# Nanobody variants against an Escherichia coli carboxypeptidase regulatory-like domain-containing protein

Target sequence: MSVVVSGTLKTPDGAVVSGAHITLTALTVSPDALSGTSASAVTTASGYYGMTMEPGEYAVSVSVKGKNSVYGRIRIEGTESSVTLNMLLRRSLVEVSIP

Starting nanobody, the binder (both chains are numbered sequentially): QVQLQESGGGLVQAGGSLRLSCAASGSISSFDDLDWDRQAPGKQRELVATISSDDIPRYADSVKGRFTISRDNAKNTVYLQMNSLKPEDTAVYYCNAFRRVGRYDEEDYWGQGTQVTVSS

A model of the two together, with the target as the first chain:
Amino acid sequence: MSVVVSGTLKTPDGAVVSGAHITLTALTVSPDALSGTSASAVTTASGYYGMTMEPGEYAVSVSVKGKNSVYGRIRIEGTESSVTLNMLLRRSLVEVSIP
Amino acid sequence: QVQLQESGGGLVQAGGSLRLSCAASGSISSFDDLDWDRQAPGKQRELVATISSDDIPRYADSVKGRFTISRDNAKNTVYLQMNSLKPEDTAVYYCNAFRRVGRYDEEDYWGQGTQVTVSS
Repeated sequence: MSVVVSGTLKTPDGAVVSGAHITLTALTVSPDALSGTSASAVTTASGYYGMTMEPGEYAVSVSVKGKNSVYGRIRIEGTESSVTLNMLLRRSLVEVSIP
Repeated sequence: QVQLQESGGGLVQAGGSLRLSCAASGSISSFDDLDWDRQAPGKQRELVATISSDDIPRYADSVKGRFTISRDNAKNTVYLQMNSLKPEDTAVYYCNAFRRVGRYDEEDYWGQGTQVTVSS
């Protein structure tokens, strides 16, 4: 049920972002989550991050050298085998769906 | 390697429309997502629209109902139709092609951007 969220944090120019603190703060508690706790990771020198998450909705924030940015909300379904933060952020956009 | 080149930007009055194009040097059908991002001066780049390999478009709340992303795989081109433009839409718009490679790695290719300026 838990999901590994991992990947590489980069600027749009392709440069890796090392030492960034990524924090996922729970917005709701799913039936499979024991608490609304947050999880965080610090990107490596190569920009890599990884964290294990329970299903739920999370606010995404990133702090680099003390500058905090809020990137949006994501949803983790719990059925993903592994997923990157960038994939989750894309999936969080408003879908144009047909009823 | 895939190279992306945006076109179609320019100066437009508020309420007007623009259509951006992103020409790819190779096949776009293998990417998981094709995106339009924008970056205004002094602000962070934001994802405004994405279209999945299954042709499901998604939009940021700030542009929903005004912008339409589409693609033509035969022409290796991604489009962004922008209607009802507002001064706050002023930014450099970037095309991005994204795919997952392996378990932990991602590839993404970015264009150099096209300026959109919306005057009041």

All structures came from models, and every effect on binding was predicted from them rather than measured.

## The CDR2 and CDR3 loops

Round 1 made the swaps P57L and R58K in the binder's CDR2. Neither original residue had assignable contacts, because the starting design could not be placed reliably on the target. The pair was a predicted regression from this first parent. The variant also lacked a reliable placement, leaving no structural explanation, and was dropped.

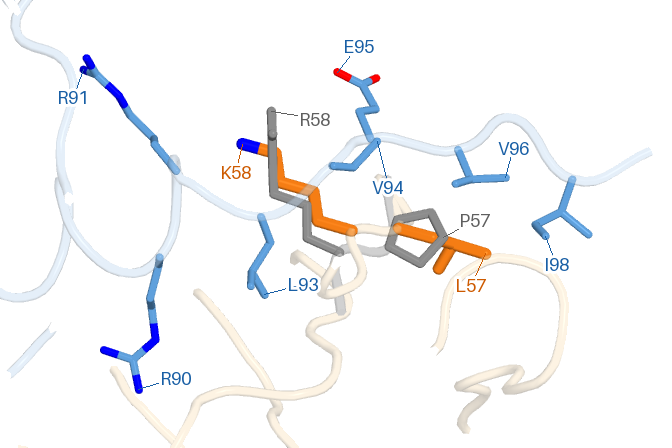
Binder swaps R58K and P57L near target R90, R91, L93 to V96 and I98, with old side chains in gray, new ones in orange and target residues in blue. These views use one predicted model apiece and draw its polar contacts as dashes; the text follows the consensus of the predictions, so the two can differ.

Round 2 made F98Y in CDR3 of the starting design, where the contacts of F98 were likewise unknown. The model suggested that this variant may well bind more tightly, and it became the parent. Y98 hydrogen-bonded to target T84 and packed against target N86, M87 and R90. Tyrosine adds only a hydroxyl to phenylalanine, so that group probably helped fix the ring in place.

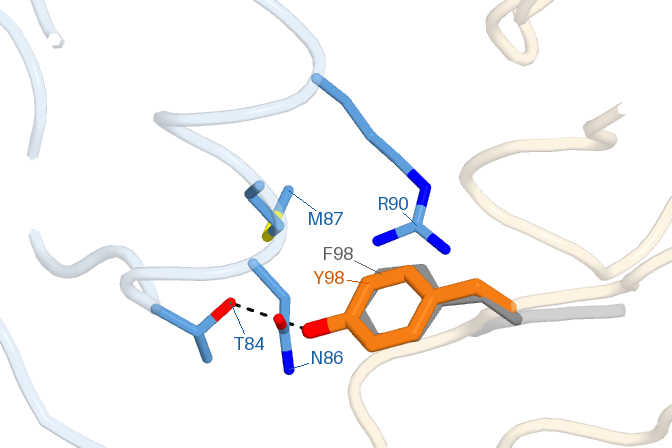
Binder swap F98Y with target T84, N86, M87 and R90.

Round 3 made D105S in CDR3, where D105 had no persistent contact with the target. Relative to the parent, the predicted interaction was neither stronger nor weaker, and D105 was retained. S105 made no lasting contact either, although binder R100 gained a hydrogen bond to target S6. A small polar residue apparently served as well as the acid here.

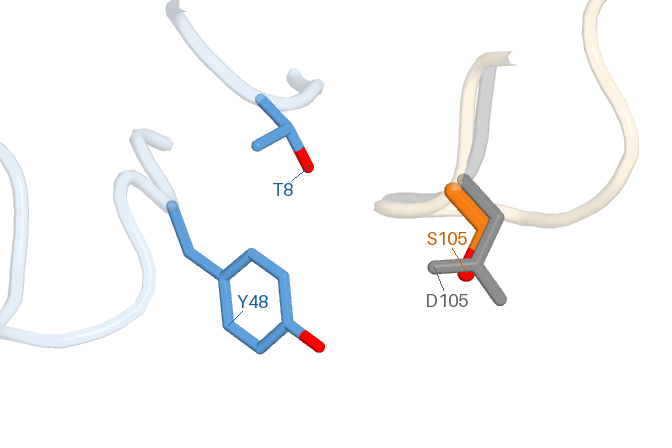
Binder swap D105S with target T8 and Y48.

Round 4 combined D33T in CDR1 with Y104H in CDR3. D33 had rested against target R90, while Y104 had packed on target S6, G7 and Y48 and hydrogen-bonded to T8 through its backbone. The prediction, in short, was likely worse binding, and the pair was discarded. No dependable binding mode emerged. Reduced packing from the smaller histidine ring may have contributed, but the two swaps could not be separated.

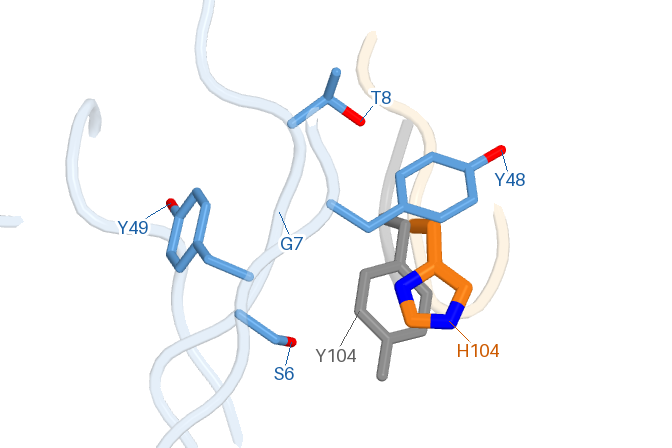
Binder swap Y104H with target S6, G7, T8, Y48 and Y49.

## Backbone pairing and the CDR3 flank

Round 5 made Y59V in CDR2. Y59 had formed a backbone-to-backbone hydrogen bond with target V94 and packed on target V96. The swap was a predicted improvement and was carried forward. V59 kept both interactions, so the contacts did not explain the gain. Valine favors an extended backbone, which may have suited this strand-like pairing with the target's C-terminal tail.

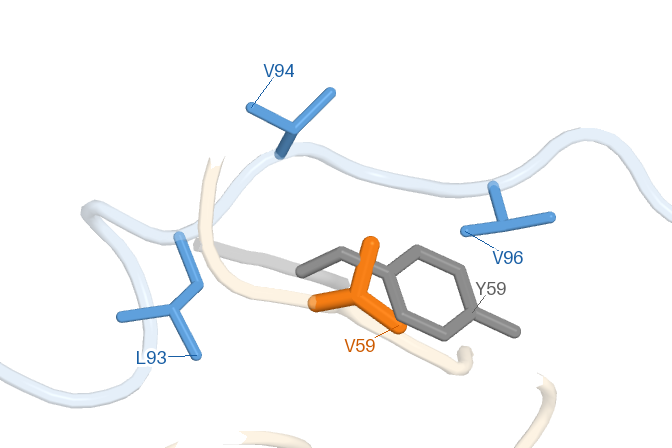
Binder swap Y59V with target L93, V94 and V96.

Round 6 made D105P, replacing an aspartate that only grazed target Y48 in the new parent. The variant was expected to bind far less tightly and was rejected. It could not be positioned with confidence. Proline restricts the backbone and lacks an amide hydrogen, so it may have distorted the loop beside binder Y104, which was bonded to target T8.

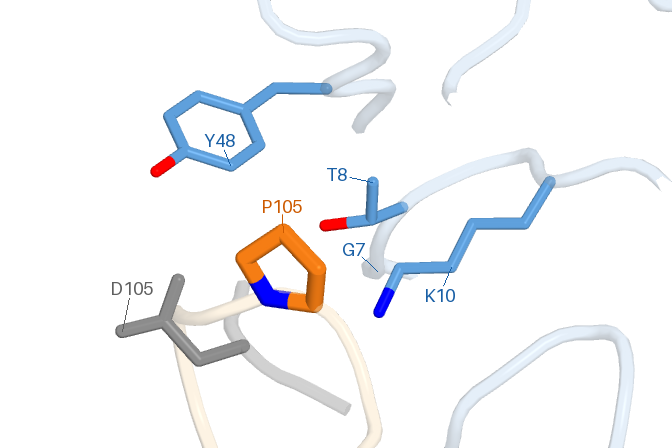
Binder swap D105P, laid onto the parent's pose, with target G7, T8, K10 and Y48.

Round 7 paired P57N with D105Y. P57 had packed on target V96 and shared a backbone hydrogen bond with it, while D105 lay at the edge of target Y48. Relative to the parent, the modelled interaction was much weaker, and neither swap was kept. The variant had no reliable placement. A polar residue beside a hydrophobic valine, or a bulky ring at position 105, could each have been responsible.

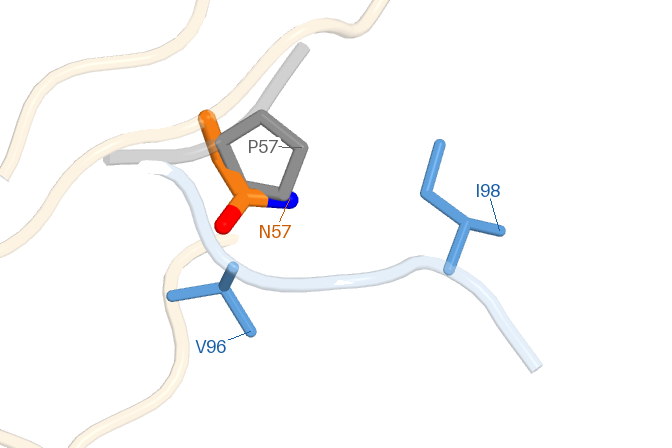
Binder swap P57N, laid onto the parent's pose, with target V96 and I98.

Round 8 made R103K in CDR3, where R103 had hydrogen-bonded to target S6 through its backbone. The computed verdict was likely no change, so R103 stayed. K103 preserved the bond and added packing on S6. Because the bond came from the main chain, one long basic side chain could plausibly stand in for another.

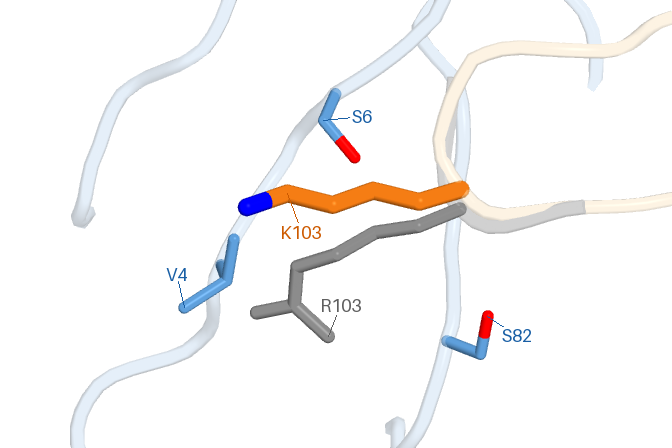
Binder swap R103K with target V4, S6 and S82.

Round 9 made D105I, again replacing the aspartate that brushed target Y48. This was a large predicted regression and was set aside. The model found no convincing arrangement of the complex. Since serine had been tolerated in an earlier parent and proline had not in this one, the position appeared to need a small polar residue that left the loop free to adopt its shape.

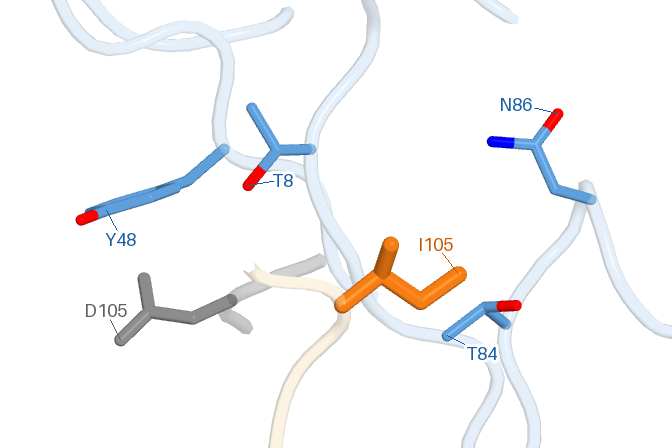
Binder swap D105I, laid onto the parent's pose, with target T8, Y48, T84 and N86.

Round 10 made Y98P and D108P in CDR3. Y98 had bonded to target T84 and packed on N86, M87 and R90, and D108 had formed a salt bridge with target R90. The double variant was predicted to bind far less tightly than the parent and was dropped. Its placement was uncertain. The prolines removed a ring and a charge while constraining both ends of the loop, and any of these changes could have mattered.

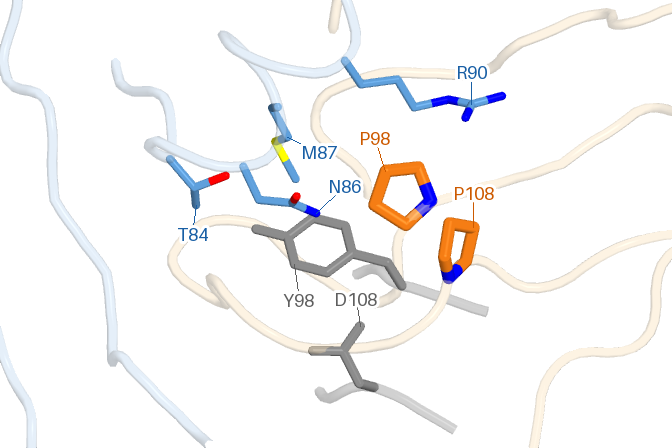
Binder swaps Y98P and D108P with target T84, N86, M87 and R90.

Round 11 combined P57A with Y104R. P57 had packed on and backbone-paired with target V96. Y104 had packed on target S6, Y48 and Y49 and made backbone hydrogen bonds to T8. Relative to the parent, the predicted interaction was stronger, and both swaps were adopted.

A57 kept the V96 bond and packed on target I98, while R104 retained a backbone bond to T8 and packing on Y48. Elsewhere, binder I51 reached target I98, binder D105 formed a salt bridge with target K10, and binder W110 packed on target P12. Binder R103 lost its bond to S6. Alanine may have eased the backbone pairing, or arginine may have let CDR3 settle differently, but neither swap was tested alone.

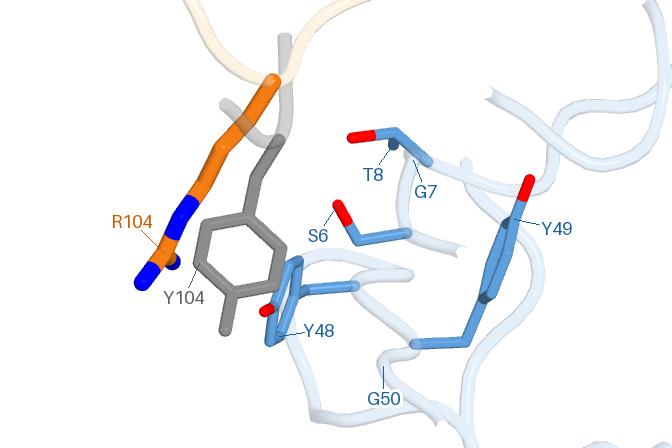
Binder swap Y104R with target S6, G7, T8, Y48, Y49 and G50.

## CDR1 and the target helix

Round 12 made D35T in CDR1. D35 had packed against target R90 and formed a salt bridge with it. In brief, binding was predicted to be about the same, and the parent was kept. T35 made only marginal contact with R90, the binder D108 salt bridge to R90 disappeared, and binder R100 left target S82. New packing by binder framework residues, R45 on target P12 and L47 on target L89, may have offset those losses.

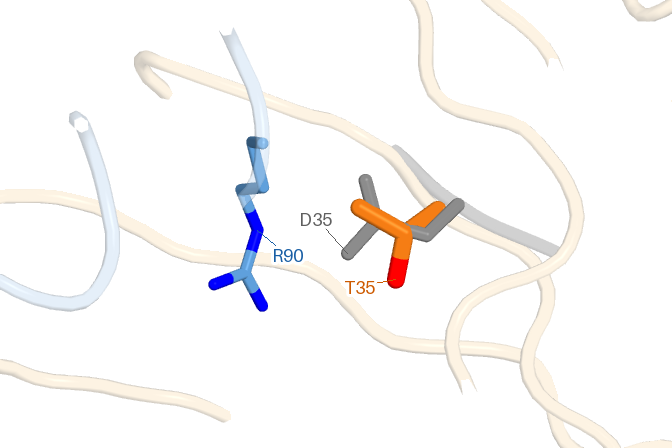
Binder swap D35T with target R90.

Round 13 made D35Q, replacing the same salt-bridging aspartate. The swap was a large predicted regression and was not kept. Q35 still packed on and hydrogen-bonded to target R90, but binder I51 lost target I98, binder R100 lost target S82, and binder R104 lost its bond to target T8. Threonine had shown that the charge was dispensable, so glutamine's extra length more likely shifted the binder out of position.

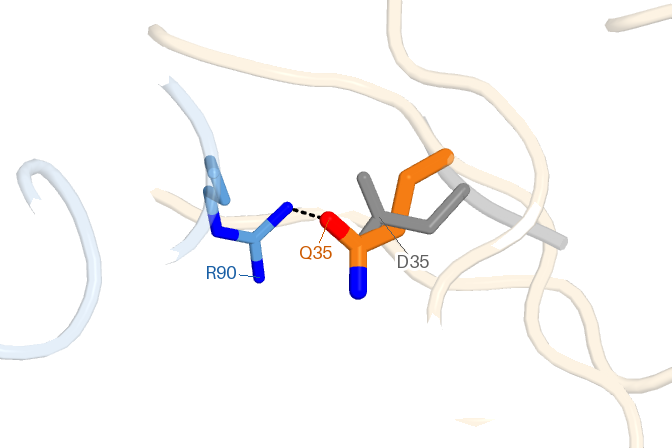
Binder swap D35Q with target R90.

Round 14 combined D33Y and D35T in CDR1 with G102S in CDR3. Both aspartates had packed on target R90, D35 with a salt bridge, whereas G102 had no lasting contact. The model indicated that this variant may well bind more tightly, and it became the parent.

Y33 packed on target M87 and R90 and hydrogen-bonded to R91, T35 hydrogen-bonded to R90, and S102 made no steady contact. Binder R45 and L47 again met target P12 and L89, and binder R103 regained its bond to S6. The contacts with target I98 and the salt bridge from binder D105 to target K10 were lost. Broader coverage of the helix by tyrosine was a plausible contributor, since D35T alone had been neutral, but no variant isolated it from G102S.

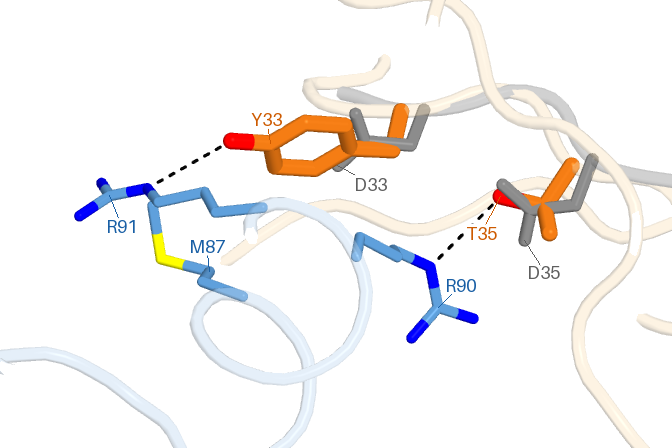
Binder swaps D33Y and D35T with target M87, R90 and R91.

Round 15 made T35I, replacing the threonine that hydrogen-bonded to target R90. Relative to the parent, the computed interaction was much weaker, so T35 stayed. I35 could only pack on R90. Binder Y98 lost its packing on R90, binder Q44 its bond to the target V70 backbone, and binder R58 its salt bridge with target E95. Taken with the aspartate, threonine and glutamine results, this suggested that position 35 needed to be both short and polar.

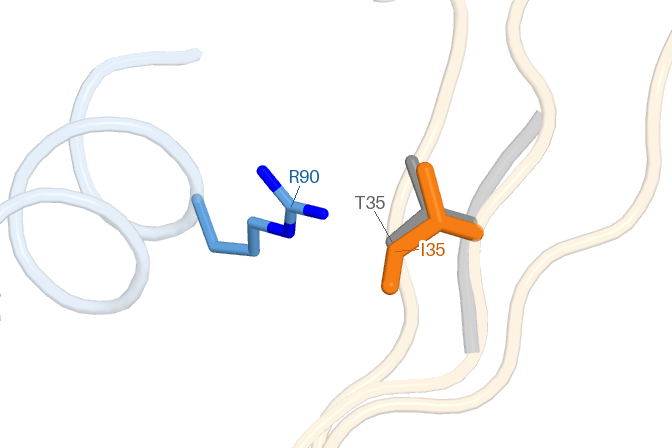
Binder swap T35I with target R90.

## The target's tail and strand edge

Round 16 made R58N in CDR2. R58 had lain across target R91, L93, V94 and E95 and formed a salt bridge with E95. The predicted result was likely worse binding, and the swap was rejected. N58 touched only L93. Binder D32, Y33 and T35 gained packing on the helix, but the T35 and Q44 hydrogen bonds and the R45 contact were lost. Asparagine probably lacked the reach and charge to hold the tail.

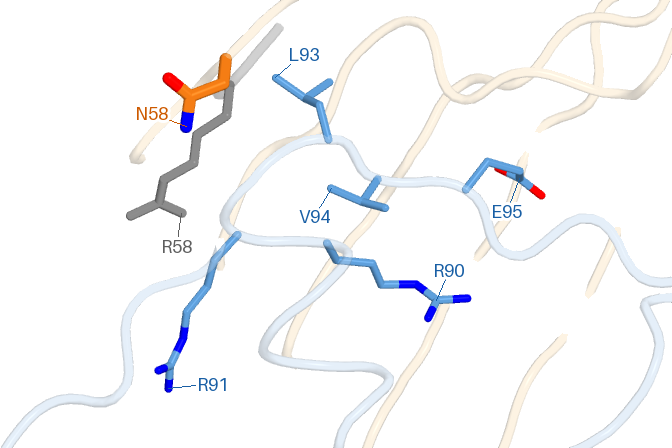
Binder swap R58N with target R90, R91, L93, V94 and E95.

Round 17 restored two starting residues with V59Y and R104Y. V59 had backbone-paired with target V94, and R104 had packed on target Y48 and bonded to T8 through its backbone. The pair was a predicted regression and was dropped. Y59 kept the V94 bond and packed on V96, while Y104 packed on S6 and Y48 without the T8 bond. Binder R58 lost its salt bridge to target E95, and binder E106 its backbone bond to target K10. The added ring packing apparently did not repay these polar losses, although the share of each swap was unresolved.

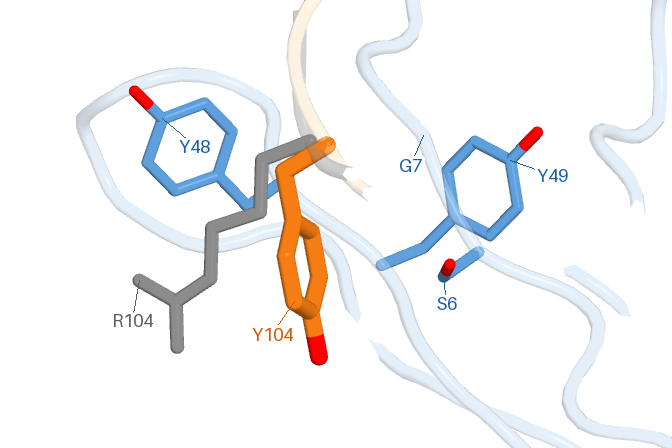
Binder swap R104Y with target S6, G7, Y48 and Y49.

Round 18 combined T35I, A57V and R58G. T35 had hydrogen-bonded to target R90, A57 had backbone-paired with target V96, and R58 had spanned target R91 and L93 to E95, with a salt bridge to E95. The variant was expected to bind far less tightly than the parent and was discarded. No trustworthy complex was obtained. T35I had been strongly unfavorable alone and glycine removed the R58 side chain, so little could be inferred about A57V.

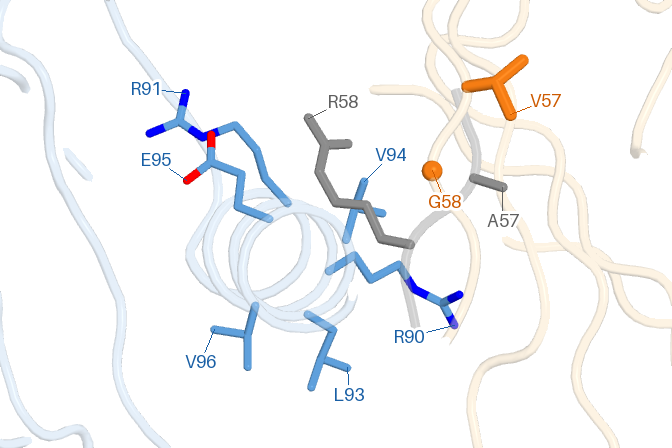
Binder swaps R58G and A57V with target R90, R91 and L93 to V96.

## The assembled interface

The best design came from round 14 and carried D33Y, D35T, P57A, Y59V, F98Y, G102S and Y104R. It was predicted to bind far better than the start, with moderate confidence in the modelled interface.

Final sequence: QVQLQESGGGLVQAGGSLRLSCAASGSISSFDYLTWDRQAPGKQRELVATISSDDIARVADSVKGRFTISRDNAKNTVYLQMNSLKPEDTAVYYCNAYRRVSRRDEEDYWGQGTQVTVSS

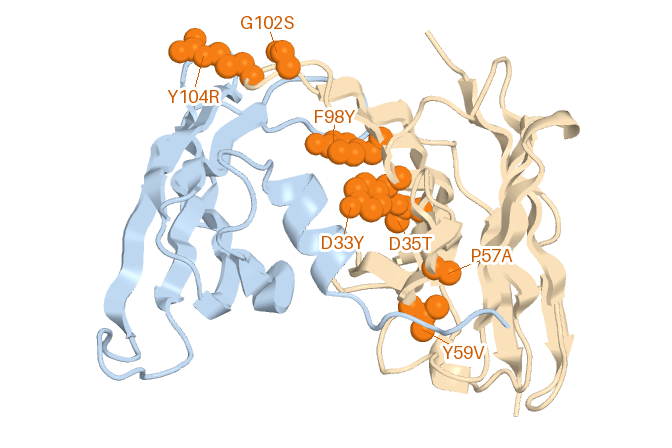
The whole final complex, with the target in pale blue, the binder in pale orange and side chains that differ from the start as orange spheres.

The predictions favored a binder that surrounded target R90 and its helix. This meant a tyrosine at binder position 98, packing on the helix and bonding to target T84, and a short polar residue at 35. Tyrosine at 33 extended the coverage to target R91, although its benefit was seen only in combination.

Along the target's tail, the predictions favored backbone pairing with V94 and V96, with valine at binder position 59 and a long, positive arginine at 58 reaching target E95. Alanine at 57 and arginine at 104 were favored as a pair. Along target S6 to K10, the binder relied largely on backbone bonds from positions 103, 104 and 106, and position 103 accepted arginine or lysine.

The predictions argued against glutamine or isoleucine at 35, shortening and neutralizing R58, and placing prolines at 98 and 108 together. They also disfavored proline or isoleucine at 105, where a small polar residue was preferred even when it made little contact with the target.